The target was MAC-inhibitory protein from Otophysi, a group of bony fishes. Its site was largely nonpolar, combining a helical stretch around Val70, Ala74 and Val77 with strands bearing Met49, Leu55, Val62, Thr64 and Val87, and the adjoining loops.

Target sequence: MKSLFSLLLILLTIHSVNTLKCYICSSKTTNDECNLNSEECQAPFDACMTTVAKLGAVKGIVKTCSNSKVCTGAASVASMDNNGNGVQISCCTSRLCNTSGAASIKAQRWLMLLPLILLSLLIRQHT

The binder was a nanobody, numbered here sequentially along its chain and not by an antibody scheme.

Starting sequence: DVQLQASGGGSVQAGGSLRLSCVASQNISGMFIGGWYRQVPGSQRERVALIVMDFPLSAGSVEGRFTISRDNAKNSIYLQMNNLKPEDSAVYYCRAADSGSYWGQGTQVTVSS

The two are predicted to dock like this:
């Protein structure tokens, strides 16, 4: 009886660790409001999704569990114009990764900084 | 492939209402983006309403007079247009998107003063 209970506890623990967790909000105007609630995603959802939509002065943010293929496809057809109007969709696959309410371009901006950081390190070597 | 069929356009006097319908040939419950766009000859196509999952947005140019909705049971996206003005006269197009993007044929809306 103790061995069966121990196996059940191990199985419950393994199952809990294997699920994706995402922030969930149905429609909010600020990112902080969208980060108040989270859920473990039900199979087959394997991605976290953030949608930012703007039409003029009206803005909305939606966060949810999603399927990674559907999320990536939706992100590829989503677009913003020069005035910031349209839809932007971001996808990620780690627990609670959908914290941002903004574009996926931030990673590219950090890559632009790497040459400057490396150059400043070289200068500090007094070459 | 998803085909969209738009209907409900027509002529109406200023201050009147129309409801546009967009019926999809396949189930749209998995489509994340729906929308209505309009185009006046000589101009670029303008976004007037979006629905992302269940979250509707309307453009400021229509000032809450237009409401987008979707009915997944009927495979349909709707645009309720109230208090119509002559400047709302255009060809209206519906759109749905998932991993690809699909457009309906236009439906003409004409608002007379």
């Amino acid at each position: 009886m103790k061995s069966l209970f121990s196996l059940l506890l191990i199985l419950l623990t393994i199952h809990s660790v294997n699920t994706l967790k995402c922030y969930i909000c149905s429609s909010k105007t600020t990112n902080d409001e969208c980060n108040l609630n989270s859920e473990e995603c039900q199979a087959p959802f394997d991605a976290c999704m953030t949608t930012v939509a703007k039409l003029g002065a009206v803005k909305g943010i939606v966060k949810t569990c999603s399927n990674s293929k559907v999320c990536t496809g939706a992100a590829s057809v989503a677009s913003m114009d020069n005035n910031g109007n349209g839809v932007q969709i971001s996808c990620c696959t780690s627990r609670l990764c959908n914290t941002s309410g903004a574009a996926s371009i931030k990673a590219q901006r950090w890559l632009m900084l790497l040459p400057l950081i490396l150059l400043s390190l070289l200068i500090r070597q007094h070459t | 492939d998803v085909q969209l069929q738009a209907s409900g356009g027509g002529s109406v006097q200023a201050g009147g209402s129309l409801r546009l319908s967009c019926v999809a040939s396949q189930n749209i419950s998995g489509m994340f983006i729906g929308g209505w766009y309009r185009q006046v000859p000589g101009s670029q196509r303008e976004r007037v309403a979006l629905i992302v999952m269940d979250f509707p947005l309307s453009a400021g140019s229509v000032e809450g007079r237009f409401t987008i909705s979707r009915d997944n049971a009927k495979n349909s996206i709707y645009l309720q247009m109230n208090n119509l003005k002559p400047e709302d006269s255009a060809v209206y197009y519906c759109r749905a998107a998932d991993s690809g993007s699909y457009w309906g044929q236009g439906t003409q809306v004409t608002v007379s003063s």

All structures and outcomes came from computation, and no binding was measured. Each mutant was made from the baseline, the best design up to that point, and compared with it.

## Mutant 1: Leu50Thr

According to the prediction, Leu50Thr made the binder worse at holding the target. Leu50, in CDR2, had rested against the target's Leu55 and Gly86, whereas the mutant could not be placed reliably. Threonine is shorter and more polar, and probably covered this nonpolar patch less well.

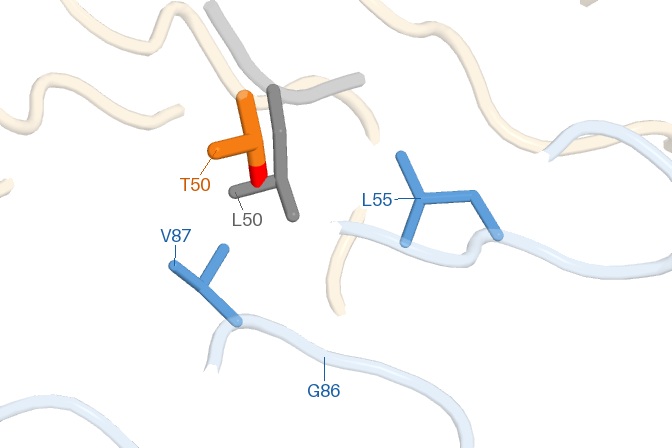
Leu50Thr near the target's Leu55, Gly86 and Val87, with the old side chain gray, the new one orange and target residues blue. Only one of the repeated predictions is pictured each time, with dashes for its possible hydrogen bonds; the discussion ignores those that don't recur across predictions.

## Mutant 2: Leu50Met + Ser58Tyr

Leu50Met + Ser58Tyr yielded a binder predicted to grip the target less firmly than the baseline. The binder's Ser58 had only grazed the target's Leu55 and Val58, and the mutant's position was uncertain. Flexible methionine may have fitted less snugly than leucine, or tyrosine may have crowded its neighbors; the two effects could not be separated.

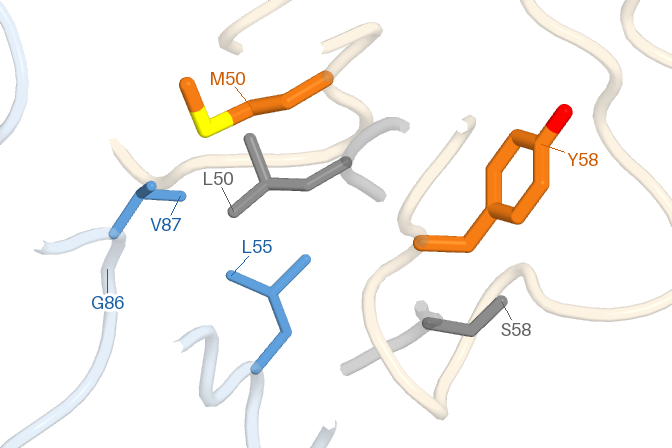
Leu50Met + Ser58Tyr, with the target's Leu55, Gly86 and Val87.

## Mutant 3: Gly100Asp + Ser101Arg

The binder was altered by Gly100Asp + Ser101Arg, and its modelled grip loosened. Both original CDR3 residues had lightly brushed the target's Val77, and no dependable complex emerged after the swaps. Valine offers a charge no partner, and losing glycine may also have restricted the loop.

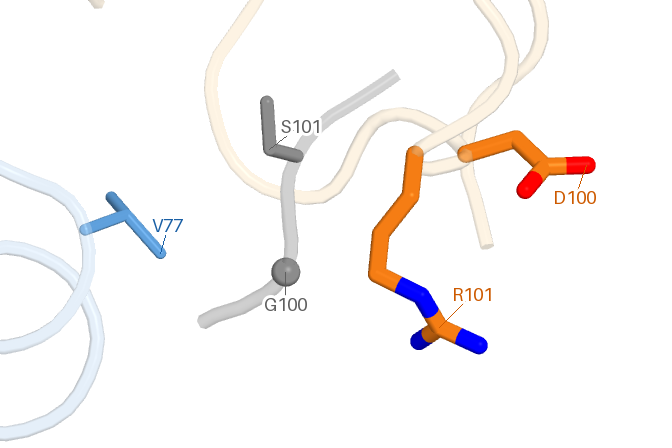
Gly100Asp + Ser101Arg laid onto the baseline pose, beside the target's Val77.

## Mutant 4: Phe32Pro + Asp98Asn

The sequence containing Phe32Pro + Asp98Asn was predicted to bind about as tightly as the baseline. In CDR1, proline kept phenylalanine's contacts with the target's Val70 and Ala74 but not Met49. In CDR3, Asn98 lacked the backbone hydrogen bond that Asp98 had made to the target's Ala74.

The binder's Ile33 gained contact with that alanine, while its Met53 left the target's Thr64. The rearrangement apparently balanced out, and neither swap was kept.

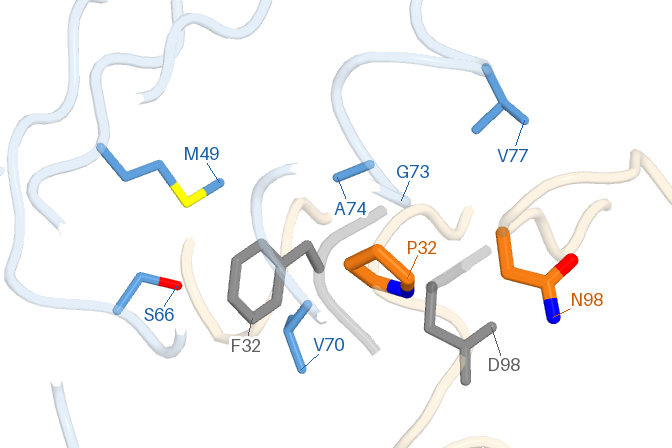
Phe32Pro + Asp98Asn, with the target's Met49, Ser66, Val70, Gly73, Ala74 and Val77.

## Mutant 5: Leu57Trp

With Leu57Trp, computed binding went down. The binder's Leu57, in CDR2, had lain against the target's Ala53 and Leu55, but the mutant had no well-defined placement. Tryptophan is also hydrophobic, so its broad, rigid ring was more likely a problem of shape than of polarity.

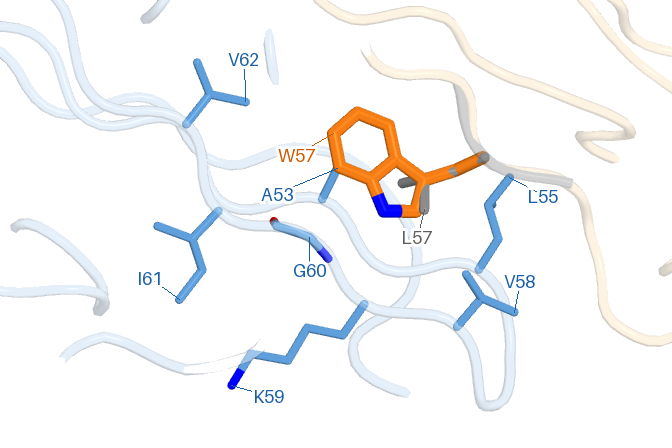
Leu57Trp laid onto the baseline pose, among target residues including Ala53, Leu55, Val58 and Val62.

## Mutant 6: Ala97Leu

With Ala97Leu, the binder was predicted to hold the target more firmly. Alanine in CDR3 had scarcely reached the target's Val77, whereas leucine packed against it, as now did the binder's Ser101. The longer side chain plausibly buried more of this nonpolar helix surface.

Elsewhere, the binder's Val52 and Met53 replaced its Phe55 against the target's Val62, and CDR1 lost contacts with the target's Ala74 and Ala78. This mutant became the baseline.

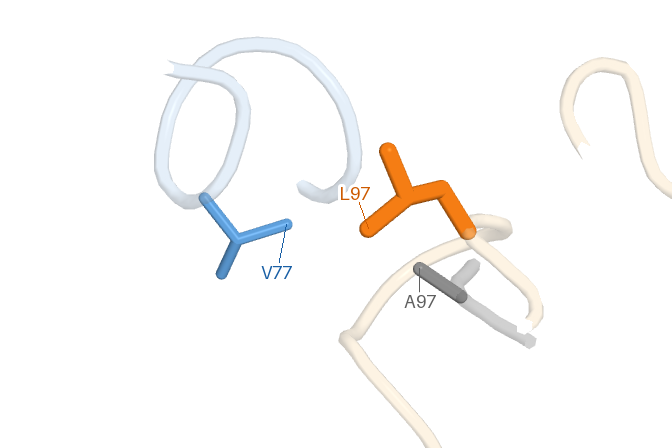
Ala97Leu beside the target's Val77.

## Mutant 7: Leu50Ile + Leu57Pro

Leu50Ile + Leu57Pro made the binder far worse at holding the target, according to the prediction. In the baseline, Leu50 had touched the target's Leu55, and Leu57 its Ala53, Val58 and Lys59. The mutant could not be positioned with confidence. Isoleucine branches closer to the backbone and proline constrains it, so either could have disturbed CDR2.

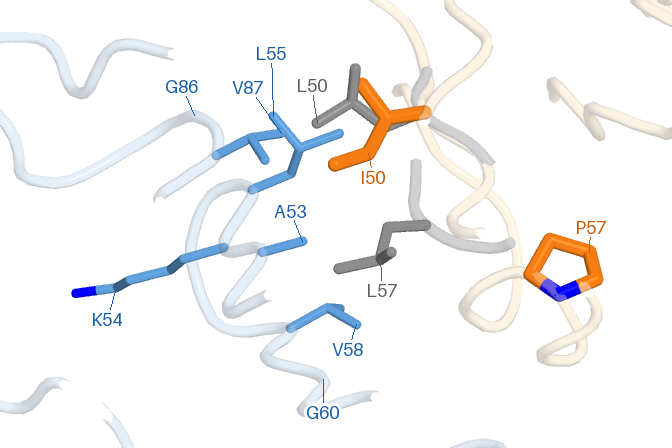
Leu50Ile + Leu57Pro laid onto the baseline pose, near target residues including Ala53, Leu55, Val58 and Gly86.

## Mutant 8: Leu97Asn

Leu97Asn yielded a binder with a weaker predicted grip than the baseline. Leucine had covered the target's Val77, while the asparagine mutant found no reliable placement. Asparagine is roughly as large but ends in a polar amide, suggesting that the earlier gain had depended on nonpolar surface as well as size.

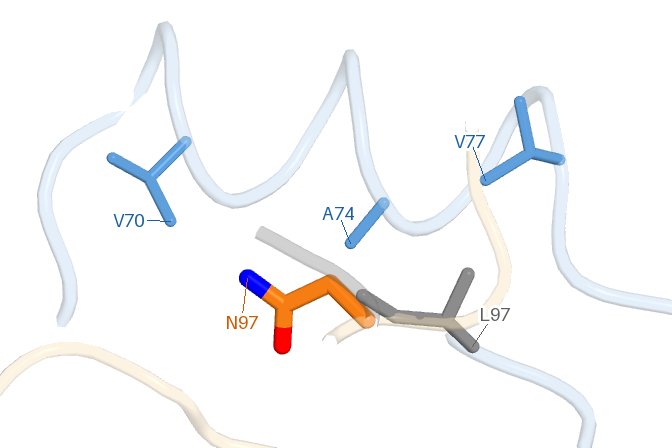
Leu97Asn laid onto the baseline pose, with the target's Val70, Ala74 and Val77.

## Mutant 9: Phe55Leu

The swap Phe55Leu greatly tightened the modelled grip. In CDR2, phenylalanine had lain on the target's Ser27 and Gly60; leucine kept Ser27 and exchanged Gly60 for Val62. The binder's Ala59 also met the target's Leu55, and its Asp98 reached the target's Val70.

Some contacts disappeared, including that of the binder's Phe32 with the target's Met49. The smaller aliphatic side chain may have let the whole binder seat more comfortably. This mutant became the baseline, retaining Leu97.

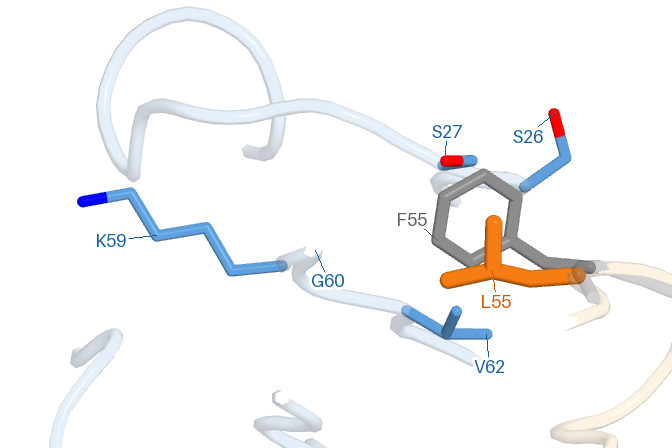
Phe55Leu, with the target's Ser26, Ser27, Lys59, Gly60 and Val62.

## Mutant 10: Met53Arg + Asp98Asn

The sequence containing Met53Arg + Asp98Asn bound more loosely in the prediction. Methionine in CDR2 had touched the target's Val62 and Thr64, but arginine kept only Val62. Asn98 preserved the backbone hydrogen bond to the target's Ala74 while losing contact with its Val70. Either loss could have contributed.

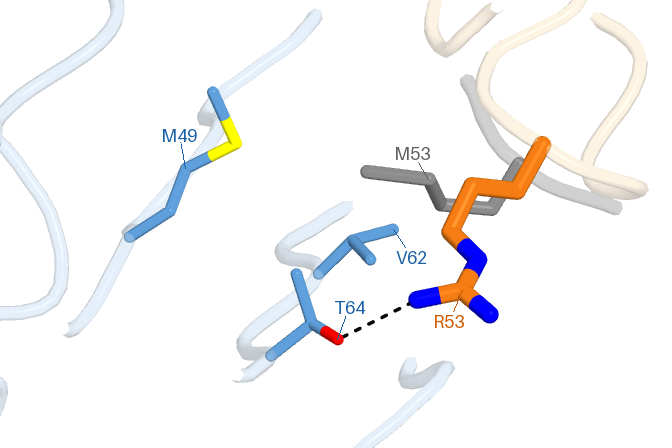
Met53Arg, with the target's Met49, Val62 and Thr64.

## Mutant 11: Phe32Pro

With Phe32Pro alone, predicted binding fell sharply. The binder's Phe32 had made no persistent target contact in this baseline, yet the mutant could not be placed reliably. Lost contacts therefore did not explain the result, though a change in the shape of CDR1 was possible.

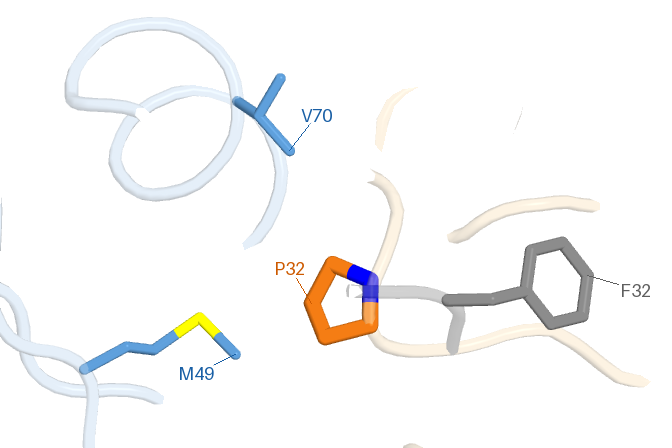
Phe32Pro near the target's Met49 and Val70.

## Mutant 12: Leu50Asp

With Leu50Asp, the binder was expected to hold the target far less firmly. Leucine had packed against the target's Leu55 and Gly86, and the mutant gave no trustworthy complex. Burying a carboxylate there would cost it its water without an obvious partner in return. As with threonine, a shorter, polar side chain seemed ill suited to this patch.

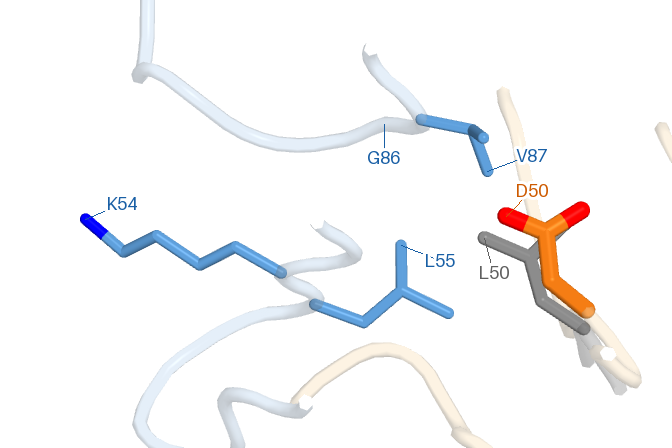
Leu50Asp, with the target's Lys54, Leu55, Gly86 and Val87.

## Mutant 13: Leu57Val

According to the prediction, Leu57Val made the binder much worse at holding the target. Leucine had spanned the target's Ala53, Lys54, Leu55 and Val58, whereas valine reached only the last two. The binder's Leu50, Leu97 and Asp98 each lost a contact too.

New interactions, from the binder's Ile33 to the target's Val87 and from its Pro56 backbone to the target's Lys28, did not compensate. With tryptophan also unfavorable, position 57 appeared to need leucine's particular length and shape.

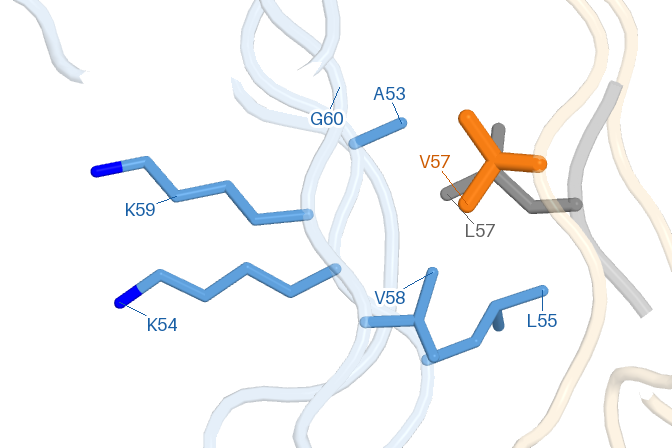
Leu57Val among target residues including Ala53, Lys54, Leu55 and Val58.

## Mutant 14: Phe32Pro + Met53Arg

Phe32Pro + Met53Arg yielded a binder predicted to grip more firmly than the baseline. Pro32 packed against the target's Met49 and Val70, where phenylalanine had made no lasting contact. Arg53 stayed on the target's Val62 and formed a hydrogen bond to its Thr64, which methionine had merely touched.

Arginine suits such a spot by pairing a nonpolar stem with a hydrogen-bonding tip. Yet on this same baseline, proline alone had been very unfavorable, and arginine with Asn98 unfavorable. The two swaps thus seemed to depend on each other, and both entered the baseline.

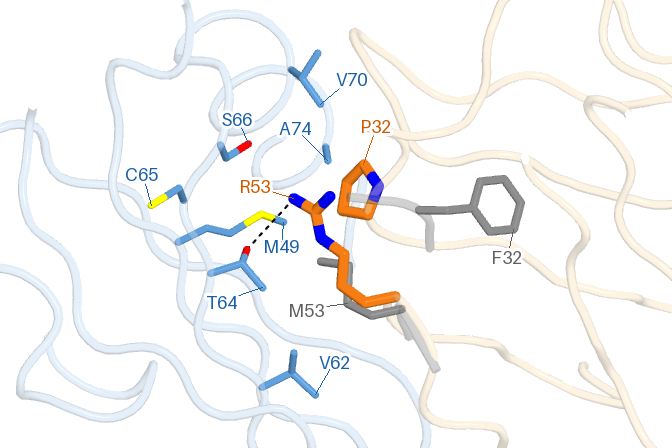
Phe32Pro + Met53Arg, with target residues including Met49, Val62, Thr64 and Val70.

## Mutant 15: Asp98Asn

The binder was altered by Asp98Asn, and its computed grip stayed about the same. Like aspartate, asparagine touched the target's Val70 and made a backbone hydrogen bond to its Ala74. A bond between backbones needs no side-chain charge, which probably explained the tolerance. The baseline retained Asp98.

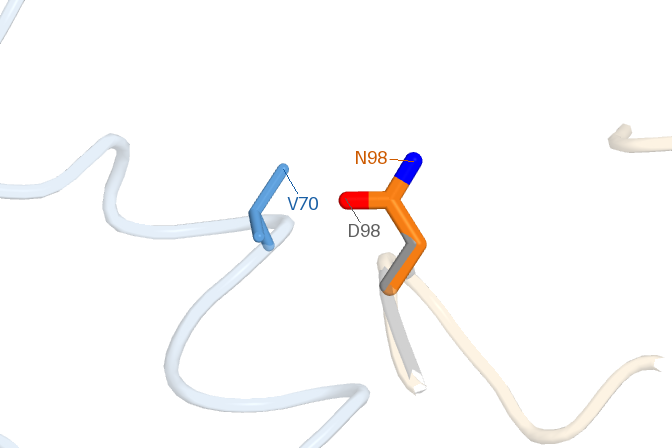
Asp98Asn beside the target's Val70.

## Mutant 16: Arg95Trp

The sequence containing Arg95Trp was predicted to bind more loosely. Arg95, in CDR3, had only skimmed the target's Val77, and tryptophan made no stable target contact. The binder's Leu55 and Leu97 gained the target's Gly60 and Ala74, respectively, while its Leu50 lost the target's Gly86. The ring may have shifted the binder indirectly, but these contacts gave no clear explanation.

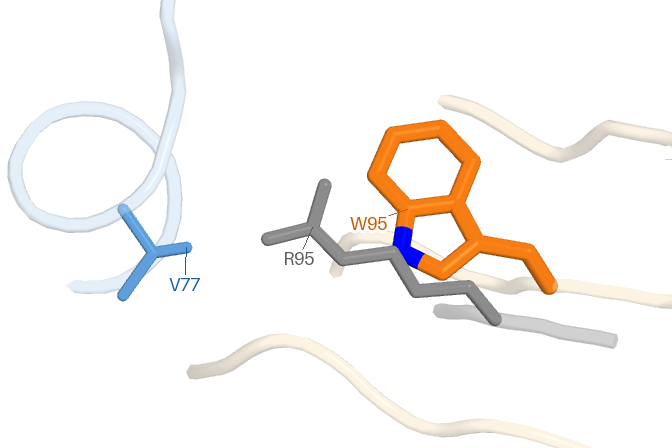
Arg95Trp near the target's Val77.

## The resulting design

The best design was mutant 14, carrying Phe32Pro + Met53Arg + Phe55Leu + Ala97Leu. Its interface was modelled with confidence, and its predicted binding was far better than that of the starting nanobody.

Final sequence: DVQLQASGGGSVQAGGSLRLSCVASQNISGMPIGGWYRQVPGSQRERVALIVRDLPLSAGSVEGRFTISRDNAKNSIYLQMNNLKPEDSAVYYCRALDSGSYWGQGTQVTVSS

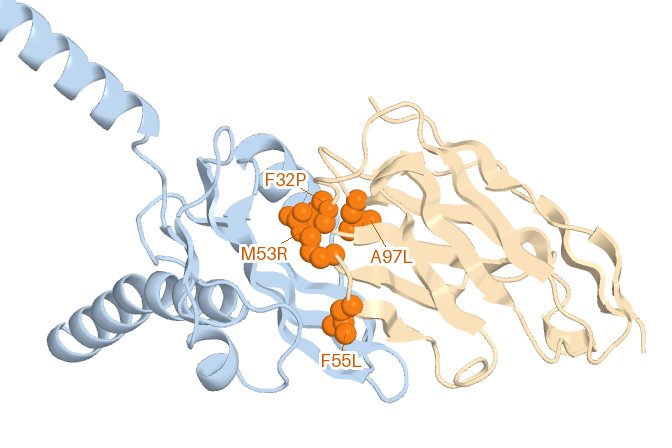
The final complex, with the target pale blue, the binder pale orange and side chains that differ from the start as orange spheres.

## What the target wanted from a binder

The predictions favored well-fitted aliphatic side chains, notably leucine at four binder positions. Leu50 covered the target's Leu55 and Gly86, Leu55 met its Ser27 and Val62, Leu57 spanned its Ala53, Lys54, Leu55 and Val58, and Leu97 lay on its Val77 and Ala78. The binder's Ile33, Arg47 and Val52 also contributed contacts but were never varied.

The models favored Pro32 and Arg53 as a pair, with proline against the target's Met49 and Val70 and arginine hydrogen-bonded to its Thr64. Binder position 98 supplied a backbone hydrogen bond to the target's Ala74 and, in the final design, accepted aspartate or asparagine.

The predictions argued against polar side chains at binder positions 50 and 97, valine or tryptophan at 57, phenylalanine at 55, tryptophan at 95, and the combination of Asp100 and Arg101. They also disfavored introducing Pro32 without Arg53 once Leu55 and Leu97 were in place.